# Antibody Fv edits against a Dinghuibacter Sigma-70-like protein

Target, the Sigma-70-like protein from Dinghuibacter: MKERNTHLLDVADVPEDTLISLMKAGETKAYRYFFWEYADYVNTLAHSLLSNPEDAQVVMQQIMRDVWTKRKTSWLKAPLKPFLYREVYRQCQPFLEGKRRASLLGRLFRP

Starting Fv, numbered sequentially along each chain: VH: EVQLVESGGGLVQPGGSLRLSCAASGFTSSFKFDHWVRQAPGKGLEWVASIFSFIDSTSYADSVKGRFTISADTSKNTAYLQMNSLRAEDTAVYYCAREKKLYIAYWGQGTLVTVSS VL: DIQMTQSPSSLSASVGDRVTITCRASQSIGSWLAWYQQKPGKAPKLLIYSASSLQSGVPSRFSGSRSGTDFTLTISSLQPEDFATYYCQQNYDDTLTFGQGTKVEIK

The predicted pose of the binder on its target:
Amino acid sequence: MKERNTHLLDVADVPEDTLISLMKAGETKAYRYFFWEYADYVNTLAHSLLSNPEDAQVVMQQIMRDVWTKRKTSWLKAPLKPFLYREVYRQCQPFLEGKRRASLLGRLFRP
Amino acid sequence: EVQLVESGGGLVQPGGSLRLSCAASGFTSSFKFDHWVRQAPGKGLEWVASIFSFIDSTSYADSVKGRFTISADTSKNTAYLQMNSLRAEDTAVYYCAREKKLYIAYWGQGTLVTVSS
Amino acid sequence: DIQMTQSPSSLSASVGDRVTITCRASQSIGSWLAWYQQKPGKAPKLLIYSASSLQSGVPSRFSGSRSGTDFTLTISSLQPEDFATYYCQQNYDDTLTFGQGTKVEIK
Repeated sequence: MKERNTHLLDVADVPEDTLISLMKAGETKAYRYFFWEYADYVNTLAHSLLSNPEDAQVVMQQIMRDVWTKRKTSWLKAPLKPFLYREVYRQCQPFLEGKRRASLLGRLFRP
Repeated sequence: EVQLVESGGGLVQPGGSLRLSCAASGFTSSFKFDHWVRQAPGKGLEWVASIFSFIDSTSYADSVKGRFTISADTSKNTAYLQMNSLRAEDTAVYYCAREKKLYIAYWGQGTLVTVSS
Repeated sequence: DIQMTQSPSSLSASVGDRVTITCRASQSIGSWLAWYQQKPGKAPKLLIYSASSLQSGVPSRFSGSRSGTDFTLTISSLQPEDFATYYCQQNYDDTLTFGQGTKVEIK
């Protein structure tokens, strides 16, 4: 059967399990759809935690790359927004820990 | 103001090579979905190639497969089209274009490539 | 590959006329279709995406619709600035095929 089952449906709400299945199958258009639907959500969450737009972009880009590179593992799962929220929180921690350490050192060593 | 600017067009002999560049500026997003679309003189639009550099995904029109290579340098916010083994039928204005929400929404001014003896 | 067949190839109309341009896909593509306007010497401009969604900044006299594999661009009241060539483009698969274009001339 020739017709690829790349059924990025013409409805506004692609089912999350369908989207995940298509990404696991390597359908790059499914990933592009995912990127456009969720990248801003991820960036906004990271920015709210870090208050630095450059750091938020780093976190967002890493999470979005991880979704593609780990797409075939059980790590990527629905529901997507709670999953991404947890990943944002987890991947922001090194940046937050760095801020706390820098603030502490600044207080301890100011003239 | 968002802007796409093509460069690198010119006159080249059949069998020759040319590299087109597309410099992007004013975009707030760091990710890129870039396309090349060409238009032969007096003819319609023809899609040539696409790249989503974030995951190294590329696609090509059959008419250019094996001869053209699309690439991007995200640090320079620039896309490239390497054109090898050029033919007279590759003569066209080449537009770079950027996608928004899966559809091409931003276009450059175009650069003319002429393949002639 | 998916073929996109536009009709008519060209048309002439007066200011105020309702203009309809059609595009037929050689297979089902859902609503994965865009319409572009191109004026002489200029780059194309996106008008309609997802078959019927109006791009920001595009006048409301432009509209798009779908019936199966048939897609329609309508200009409800043609204006002098609408003299241009119009292209449909499928975005269902990785080969982003354009229709051959429809030239609209103002009488």

All structures and binding outcomes here are computed, not measured.

## Step 1: heavy-chain p.Leu102Glu

For the binder carrying heavy-chain p.Leu102Glu, predicted association with the target is disfavored relative to the baseline, the best design so far. In CDR-H3, Leu102 rests against target Arg32, Tyr33 and Trp36. Glutamate keeps only Trp36 and sits near target Glu37, so lost nonpolar contact and charge repulsion probably both contribute. Leucine stays.

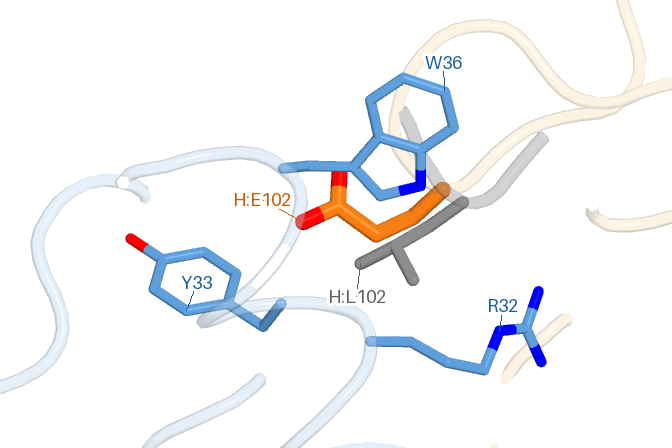
Heavy-chain p.Leu102Glu beside target Arg32, Tyr33 and Trp36, with the old side chain gray, the new one orange and target residues blue. Here and below, any dashes link polar atoms that lie close in one sampled model; the description keeps to bonds found in a majority of the models.

## Step 2: light-chain p.Asp93Gly

Here light-chain p.Asp93Gly is examined, and predicted binding is essentially unaffected. This CDR-L3 position only grazes target Lys29, whether it holds aspartate or glycine, which suggests that the side chain adds little. Hydrogen bonds lost elsewhere carry no evident cost. The baseline keeps aspartate.

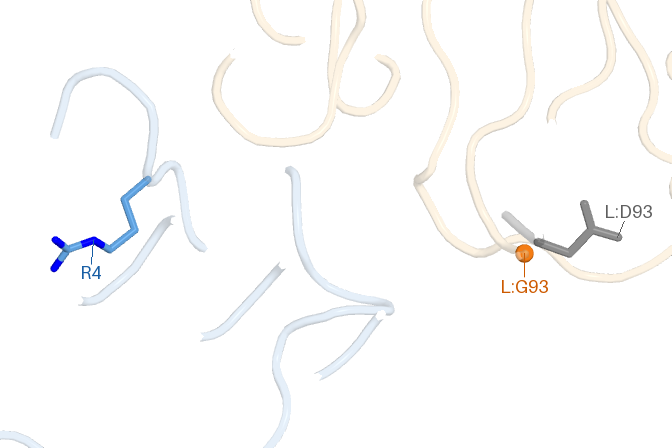
Light-chain p.Asp93Gly, shown with target Arg4.

## Step 3: heavy-chain p.Ile55Phe

Basically, heavy-chain p.Ile55Phe pushes predicted binding sharply downward. Ile55 in CDR-H2 nestles against target Thr28, Tyr31 and Trp68. The phenylalanine variant cannot be placed reliably on the target, so its contacts are unknown. The ring may be too bulky for this site. Isoleucine stays.

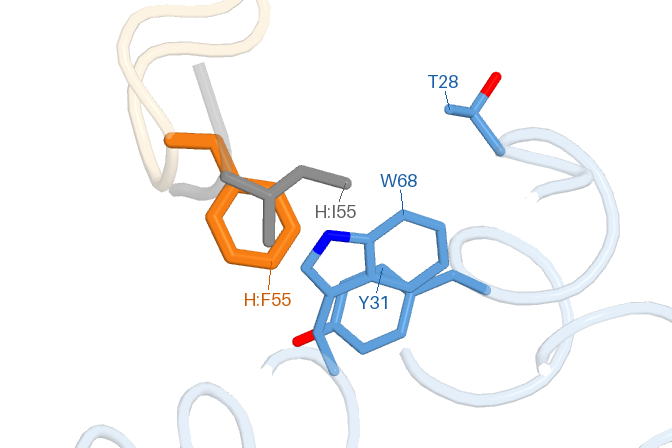
Heavy-chain p.Ile55Phe with target Thr28, Tyr31 and Trp68.

## Step 4: heavy-chain p.Phe31Ile

Compared with the baseline, heavy-chain p.Phe31Ile produces about equivalent predicted binding. Both side chains at this CDR-H1 position lie against target Phe35 and Trp36. Hydrophobic bulk seems sufficient for that contact, with or without a ring. The edit is not carried forward.

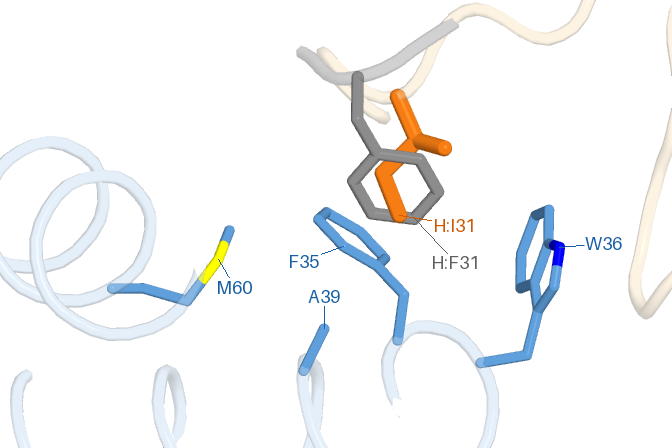
Heavy-chain p.Phe31Ile with target Phe35, Trp36, Ala39 and Met60.

## Step 5: heavy-chain p.Leu102Ile

Heavy-chain p.Leu102Ile leaves the Fv a weaker predicted binder. Isoleucine retains target Arg32 but loses Tyr33 and Trp36, and heavy-chain Glu99 loses its hydrogen bond to Trp36. Isoleucine is as hydrophobic as leucine but branches closer to the backbone, so shape appears to matter here. Leucine stays.

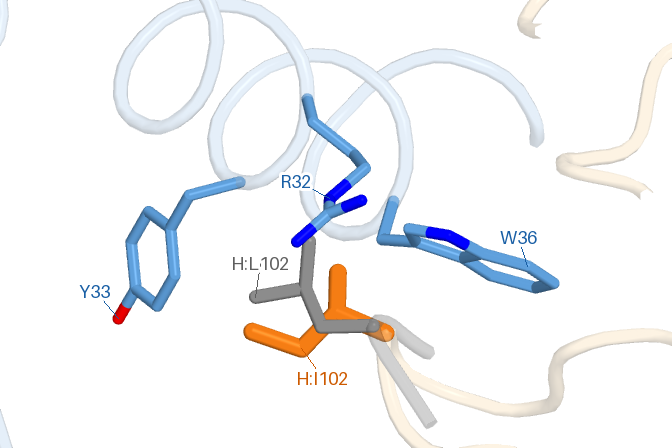
Heavy-chain p.Leu102Ile with target Arg32, Tyr33 and Trp36.

## Step 6: heavy-chain p.Lys101Val

With heavy-chain p.Lys101Val, predicted association is less favorable than for the baseline. Lys101 in CDR-H3 leans on target Trp36, which the shorter valine hardly reaches, and the heavy-chain Glu99 bond to Trp36 also disappears. Lysine's long hydrocarbon stem probably helps cover the indole ring, and it is retained.

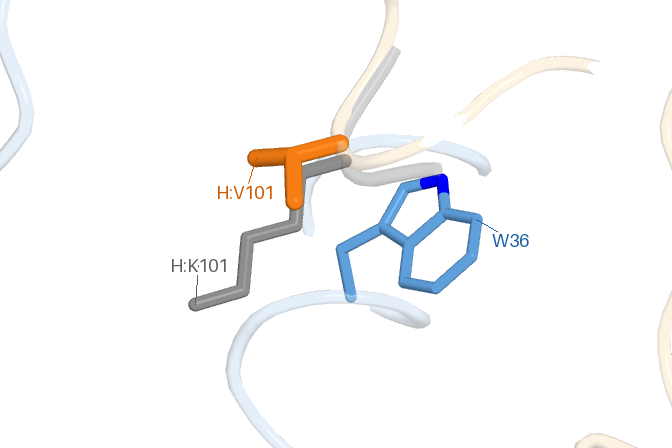
Heavy-chain p.Lys101Val with target Trp36.

## Step 7: light-chain p.Asp93Ser

The edit here is light-chain p.Asp93Ser, and modelled binding is about unchanged. Serine, like aspartate, only brushes target Lys29. Light-chain Tyr92 gains contact with target Thr6, while hydrogen bonds to target Gln61 and Asp10 drop away. As with glycine, the charge appears dispensable. The baseline stands.

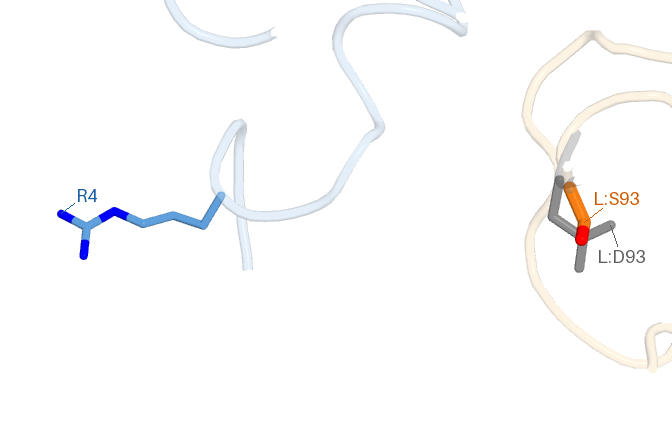
Light-chain p.Asp93Ser, shown with target Arg4.

## Step 8: heavy-chain p.Ser30Ile

Heavy-chain p.Ser30Ile pushes predicted binding upward. In CDR-H1, Ser30 hydrogen-bonds to target Gln61. Isoleucine gives up that bond and settles against target Phe35, Met60 and Gln61. Covering this largely nonpolar patch is apparently worth more than the polar link. The edit enters the baseline.

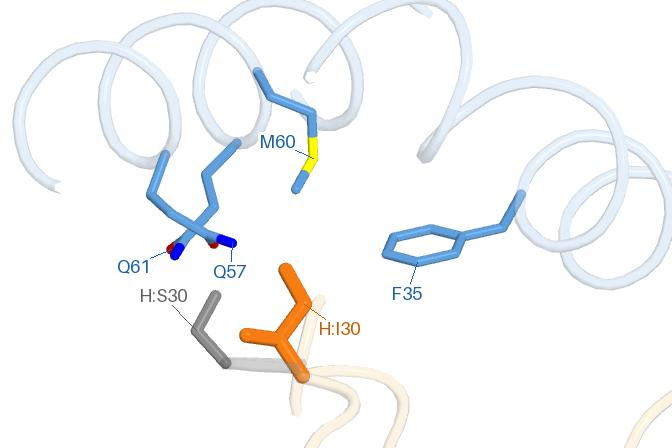
Heavy-chain p.Ser30Ile with target Phe35, Gln57, Met60 and Gln61.

## Step 9: heavy-chain p.Ser57Thr

Set against the new baseline, heavy-chain p.Ser57Thr produces looser predicted binding. Ser57 in CDR-H2 skims target Thr28, and threonine makes fuller contact, so the local change does not explain the result. Farther away, light-chain Trp32 loses target Val11, and light-chain Tyr92 loses its backbone hydrogen bond to target Lys29. Serine stays.

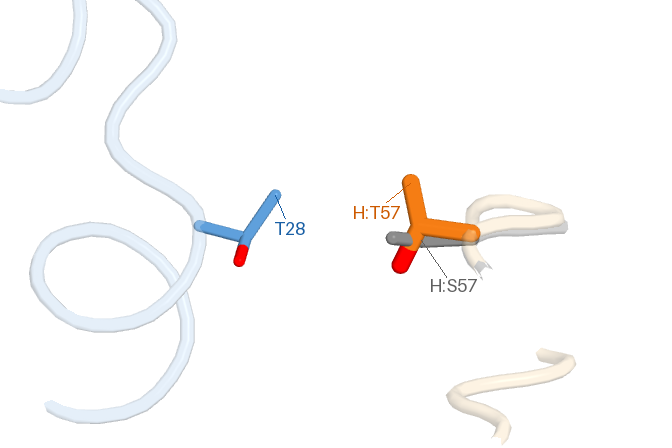
Heavy-chain p.Ser57Thr with target Thr28.

## Step 10: heavy-chain p.Phe33Tyr + p.Phe52Pro + light-chain p.Ser31Lys

Heavy-chain p.Phe33Tyr + p.Phe52Pro + light-chain p.Ser31Lys leaves the Fv a much weaker predicted binder. Tyrosine at heavy-chain 33 preserves the contact with target Arg32. Proline at 52, in CDR-H2, gives up phenylalanine's contacts with target Tyr31 and Arg32 without replacing them. In CDR-L1, serine's faint touch on target Asp10 gives way to a lysine with no stable partner.

The binder also shifts on the target. Proline may distort its loop, but the effects cannot be separated. None of these edits is kept.

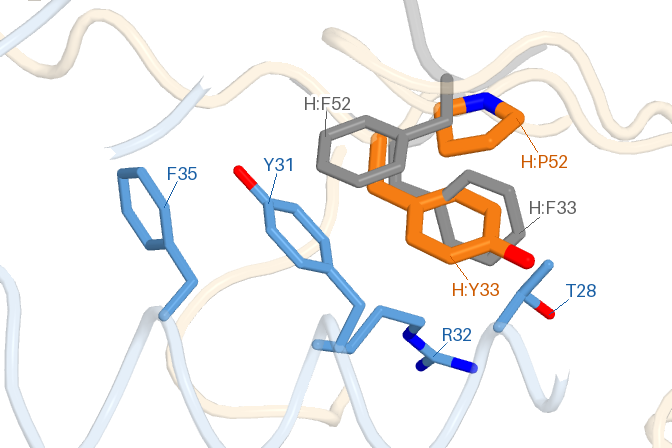
Heavy-chain p.Phe33Tyr + p.Phe52Pro with target Thr28, Tyr31, Arg32 and Phe35.

## Step 11: heavy-chain p.Phe31Tyr + p.Phe33Val + p.Tyr103Trp

For the binder carrying heavy-chain p.Phe31Tyr + p.Phe33Val + p.Tyr103Trp, predicted association is favored over the baseline. Tyrosine at 31 keeps the ring against target Arg32, Phe35 and Trp36 and adds a hydrogen bond to Arg32. The smaller valine at 33 largely withdraws from Arg32. In CDR-H3, tryptophan at 103 just reaches target Val11, where tyrosine has no lasting contact.

Light-chain Asn91 also gains a hydrogen bond to target Lys29, while light-chain Tyr92 loses one. No single edit can take the credit, and all three enter the baseline.

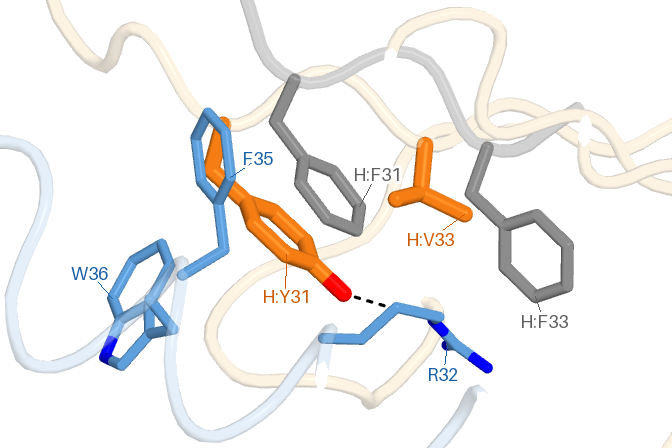
Heavy-chain p.Phe31Tyr + p.Phe33Val with target Arg32, Phe35 and Trp36.

## Step 12: heavy-chain p.Phe52Asp

Here heavy-chain p.Phe52Asp is examined, and predicted binding is enhanced. Phenylalanine's contacts with target Tyr31, Arg32 and Phe35 are exchanged for a salt bridge to Arg32. Heavy-chain Tyr31 loses its hydrogen bond to that arginine but now meets the target's own Tyr31, and light-chain Asp94 gains a hydrogen bond to target Thr28.

Unlike proline, aspartate replaces the ring with a partner for the arginine's positive charge, which plausibly explains the gain. The edit joins the baseline.

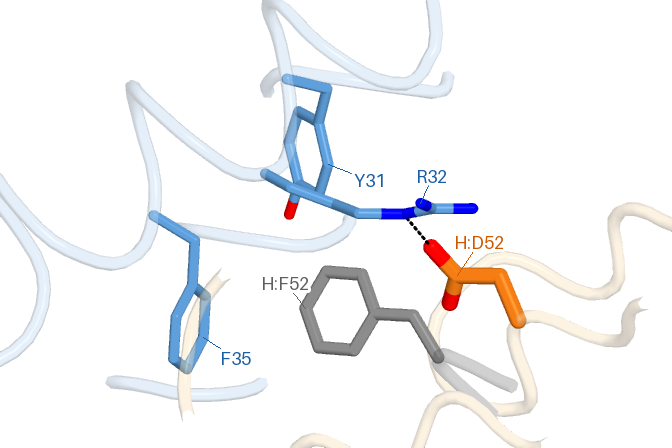
Heavy-chain p.Phe52Asp with target Tyr31, Arg32 and Phe35.

## Step 13: heavy-chain p.Ile30Ser + p.Tyr31Phe + p.Phe54Leu

Basically, heavy-chain p.Ile30Ser + p.Tyr31Phe + p.Phe54Leu drives predicted binding far downward. Serine at 30 trades the nonpolar contacts for its former hydrogen bond to target Gln61, and phenylalanine at 31 loses target Tyr31. In CDR-H2, Phe54 spans target Tyr31, Phe35, Gln61, Met64 and Arg65, with a backbone hydrogen bond to Arg65. Leucine keeps only Tyr31 and Phe35.

Step 8 suggests that the serine accounts for part of the loss, and reduced coverage at 54 may add to it. The baseline stands.

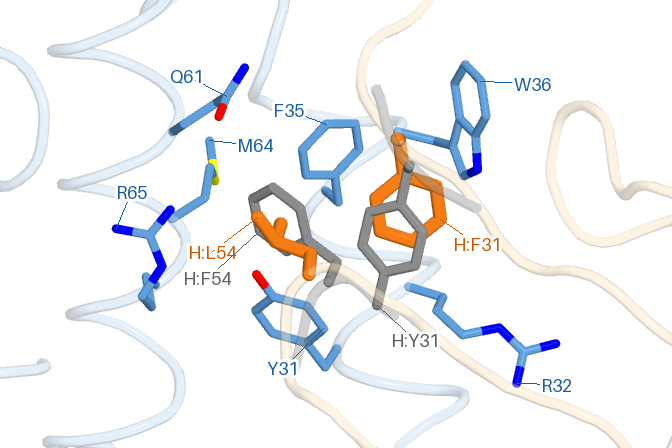
Heavy-chain p.Phe54Leu + p.Tyr31Phe with target Tyr31, Arg32, Phe35, Trp36, Gln61, Met64 and Arg65.

## Step 14: heavy-chain p.Tyr31Ile + p.Phe54Leu + light-chain p.Ser50Phe

Relative to the baseline, heavy-chain p.Tyr31Ile + p.Phe54Leu + light-chain p.Ser50Phe produces much looser predicted binding. Isoleucine at 31 holds target Phe35 and Trp36 but loses Tyr31 and Arg32. Leucine at 54 retains only target Phe35 and Arg65. The CDR-L2 edit swaps a marginal contact with target Val11 for one with Leu9. The salt bridge from heavy-chain Asp52 to target Arg32 also disappears.

Heavy-chain p.Phe54Leu is shared with step 13, making it a suspect, though it is never tested alone. All three edits are dropped.

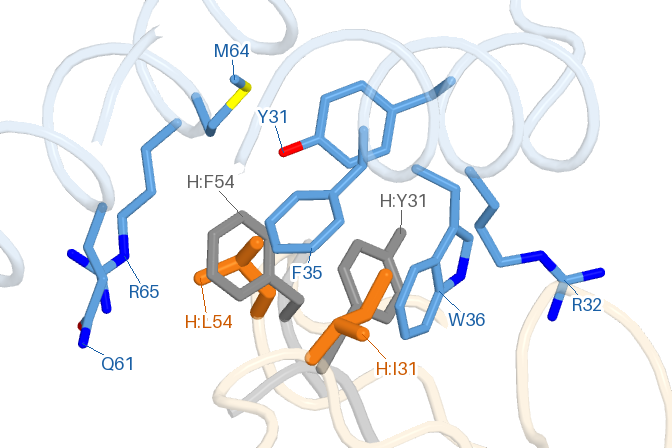
Heavy-chain p.Phe54Leu + p.Tyr31Ile with target Tyr31, Arg32, Phe35, Trp36, Gln61, Met64 and Arg65.

## Step 15: light-chain p.Asn91Asp

Light-chain p.Asn91Asp leaves the Fv an about equally good predicted binder. This CDR-L3 position keeps its backbone hydrogen bond to target Lys29, while the side-chain bond becomes a salt bridge. The cost of drawing a charge out of water may offset the added attraction. Asparagine stays.

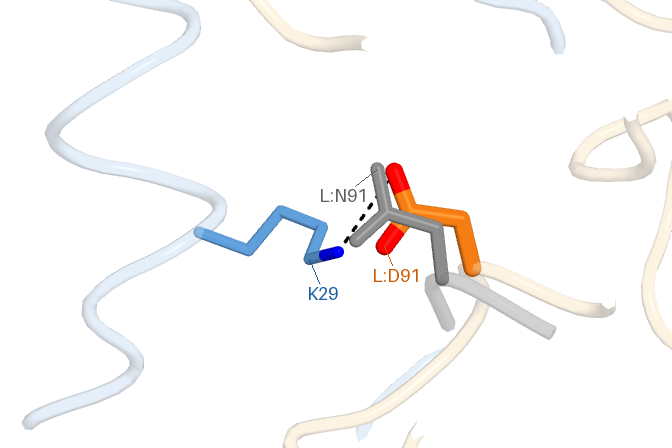
Light-chain p.Asn91Asp with target Lys29.

## The resulting design

The best design is the step 12 baseline, carrying heavy-chain p.Ser30Ile + p.Phe31Tyr + p.Phe33Val + p.Phe52Asp + p.Tyr103Trp with an unchanged light chain. Its interface is confidently modelled, and its predicted binding is far better than that of the starting Fv.

Sequence: VH: EVQLVESGGGLVQPGGSLRLSCAASGFTSIYKVDHWVRQAPGKGLEWVASIDSFIDSTSYADSVKGRFTISADTSKNTAYLQMNSLRAEDTAVYYCAREKKLWIAYWGQGTLVTVSS VL: DIQMTQSPSSLSASVGDRVTITCRASQSIGSWLAWYQQKPGKAPKLLIYSASSLQSGVPSRFSGSRSGTDFTLTISSLQPEDFATYYCQQNYDDTLTFGQGTKVEIK

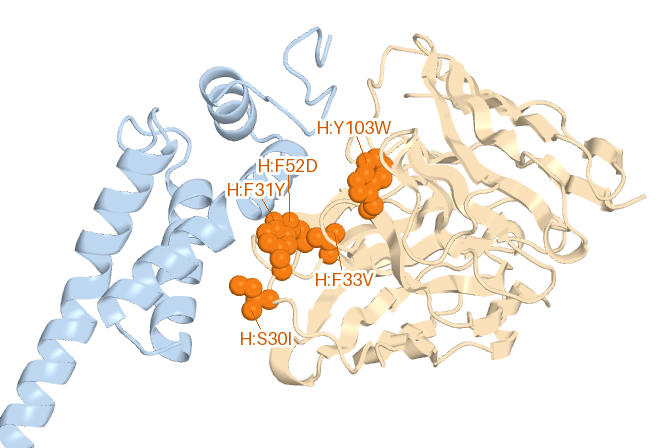
The whole final complex, with the target pale blue, the binder pale orange and side chains that differ from the start as orange spheres.

## What the predictions favor

The predictions favor well-fitted nonpolar cover on the target's helices. Heavy-chain Ile30 covers target Phe35 and Met60, while heavy-chain Ile55 fits against target Thr28, Tyr31 and Trp68. Target Trp36 suits the long Lys101 and the shape of Leu102 in the heavy chain. Heavy-chain 31 appears to need hydrophobic bulk, and a broad aromatic ring is the safer choice at 54.

Target Arg32 favors acidic partners, supplied by heavy-chain Asp52 and Glu99. Target Lys29 is served about equally by asparagine or aspartate at light-chain 91. Light-chain Trp32 holds the target loop around Leu8 to Val11, though it is never varied, and light-chain 93 tolerates glycine or serine.

In the heavy chain, the predictions argue against serine at 30, phenylalanine at 55, threonine at 57, valine at 101, and glutamate or isoleucine at 102. Proline at 52 and leucine at 54 also warrant caution, although that evidence comes only from combined edits.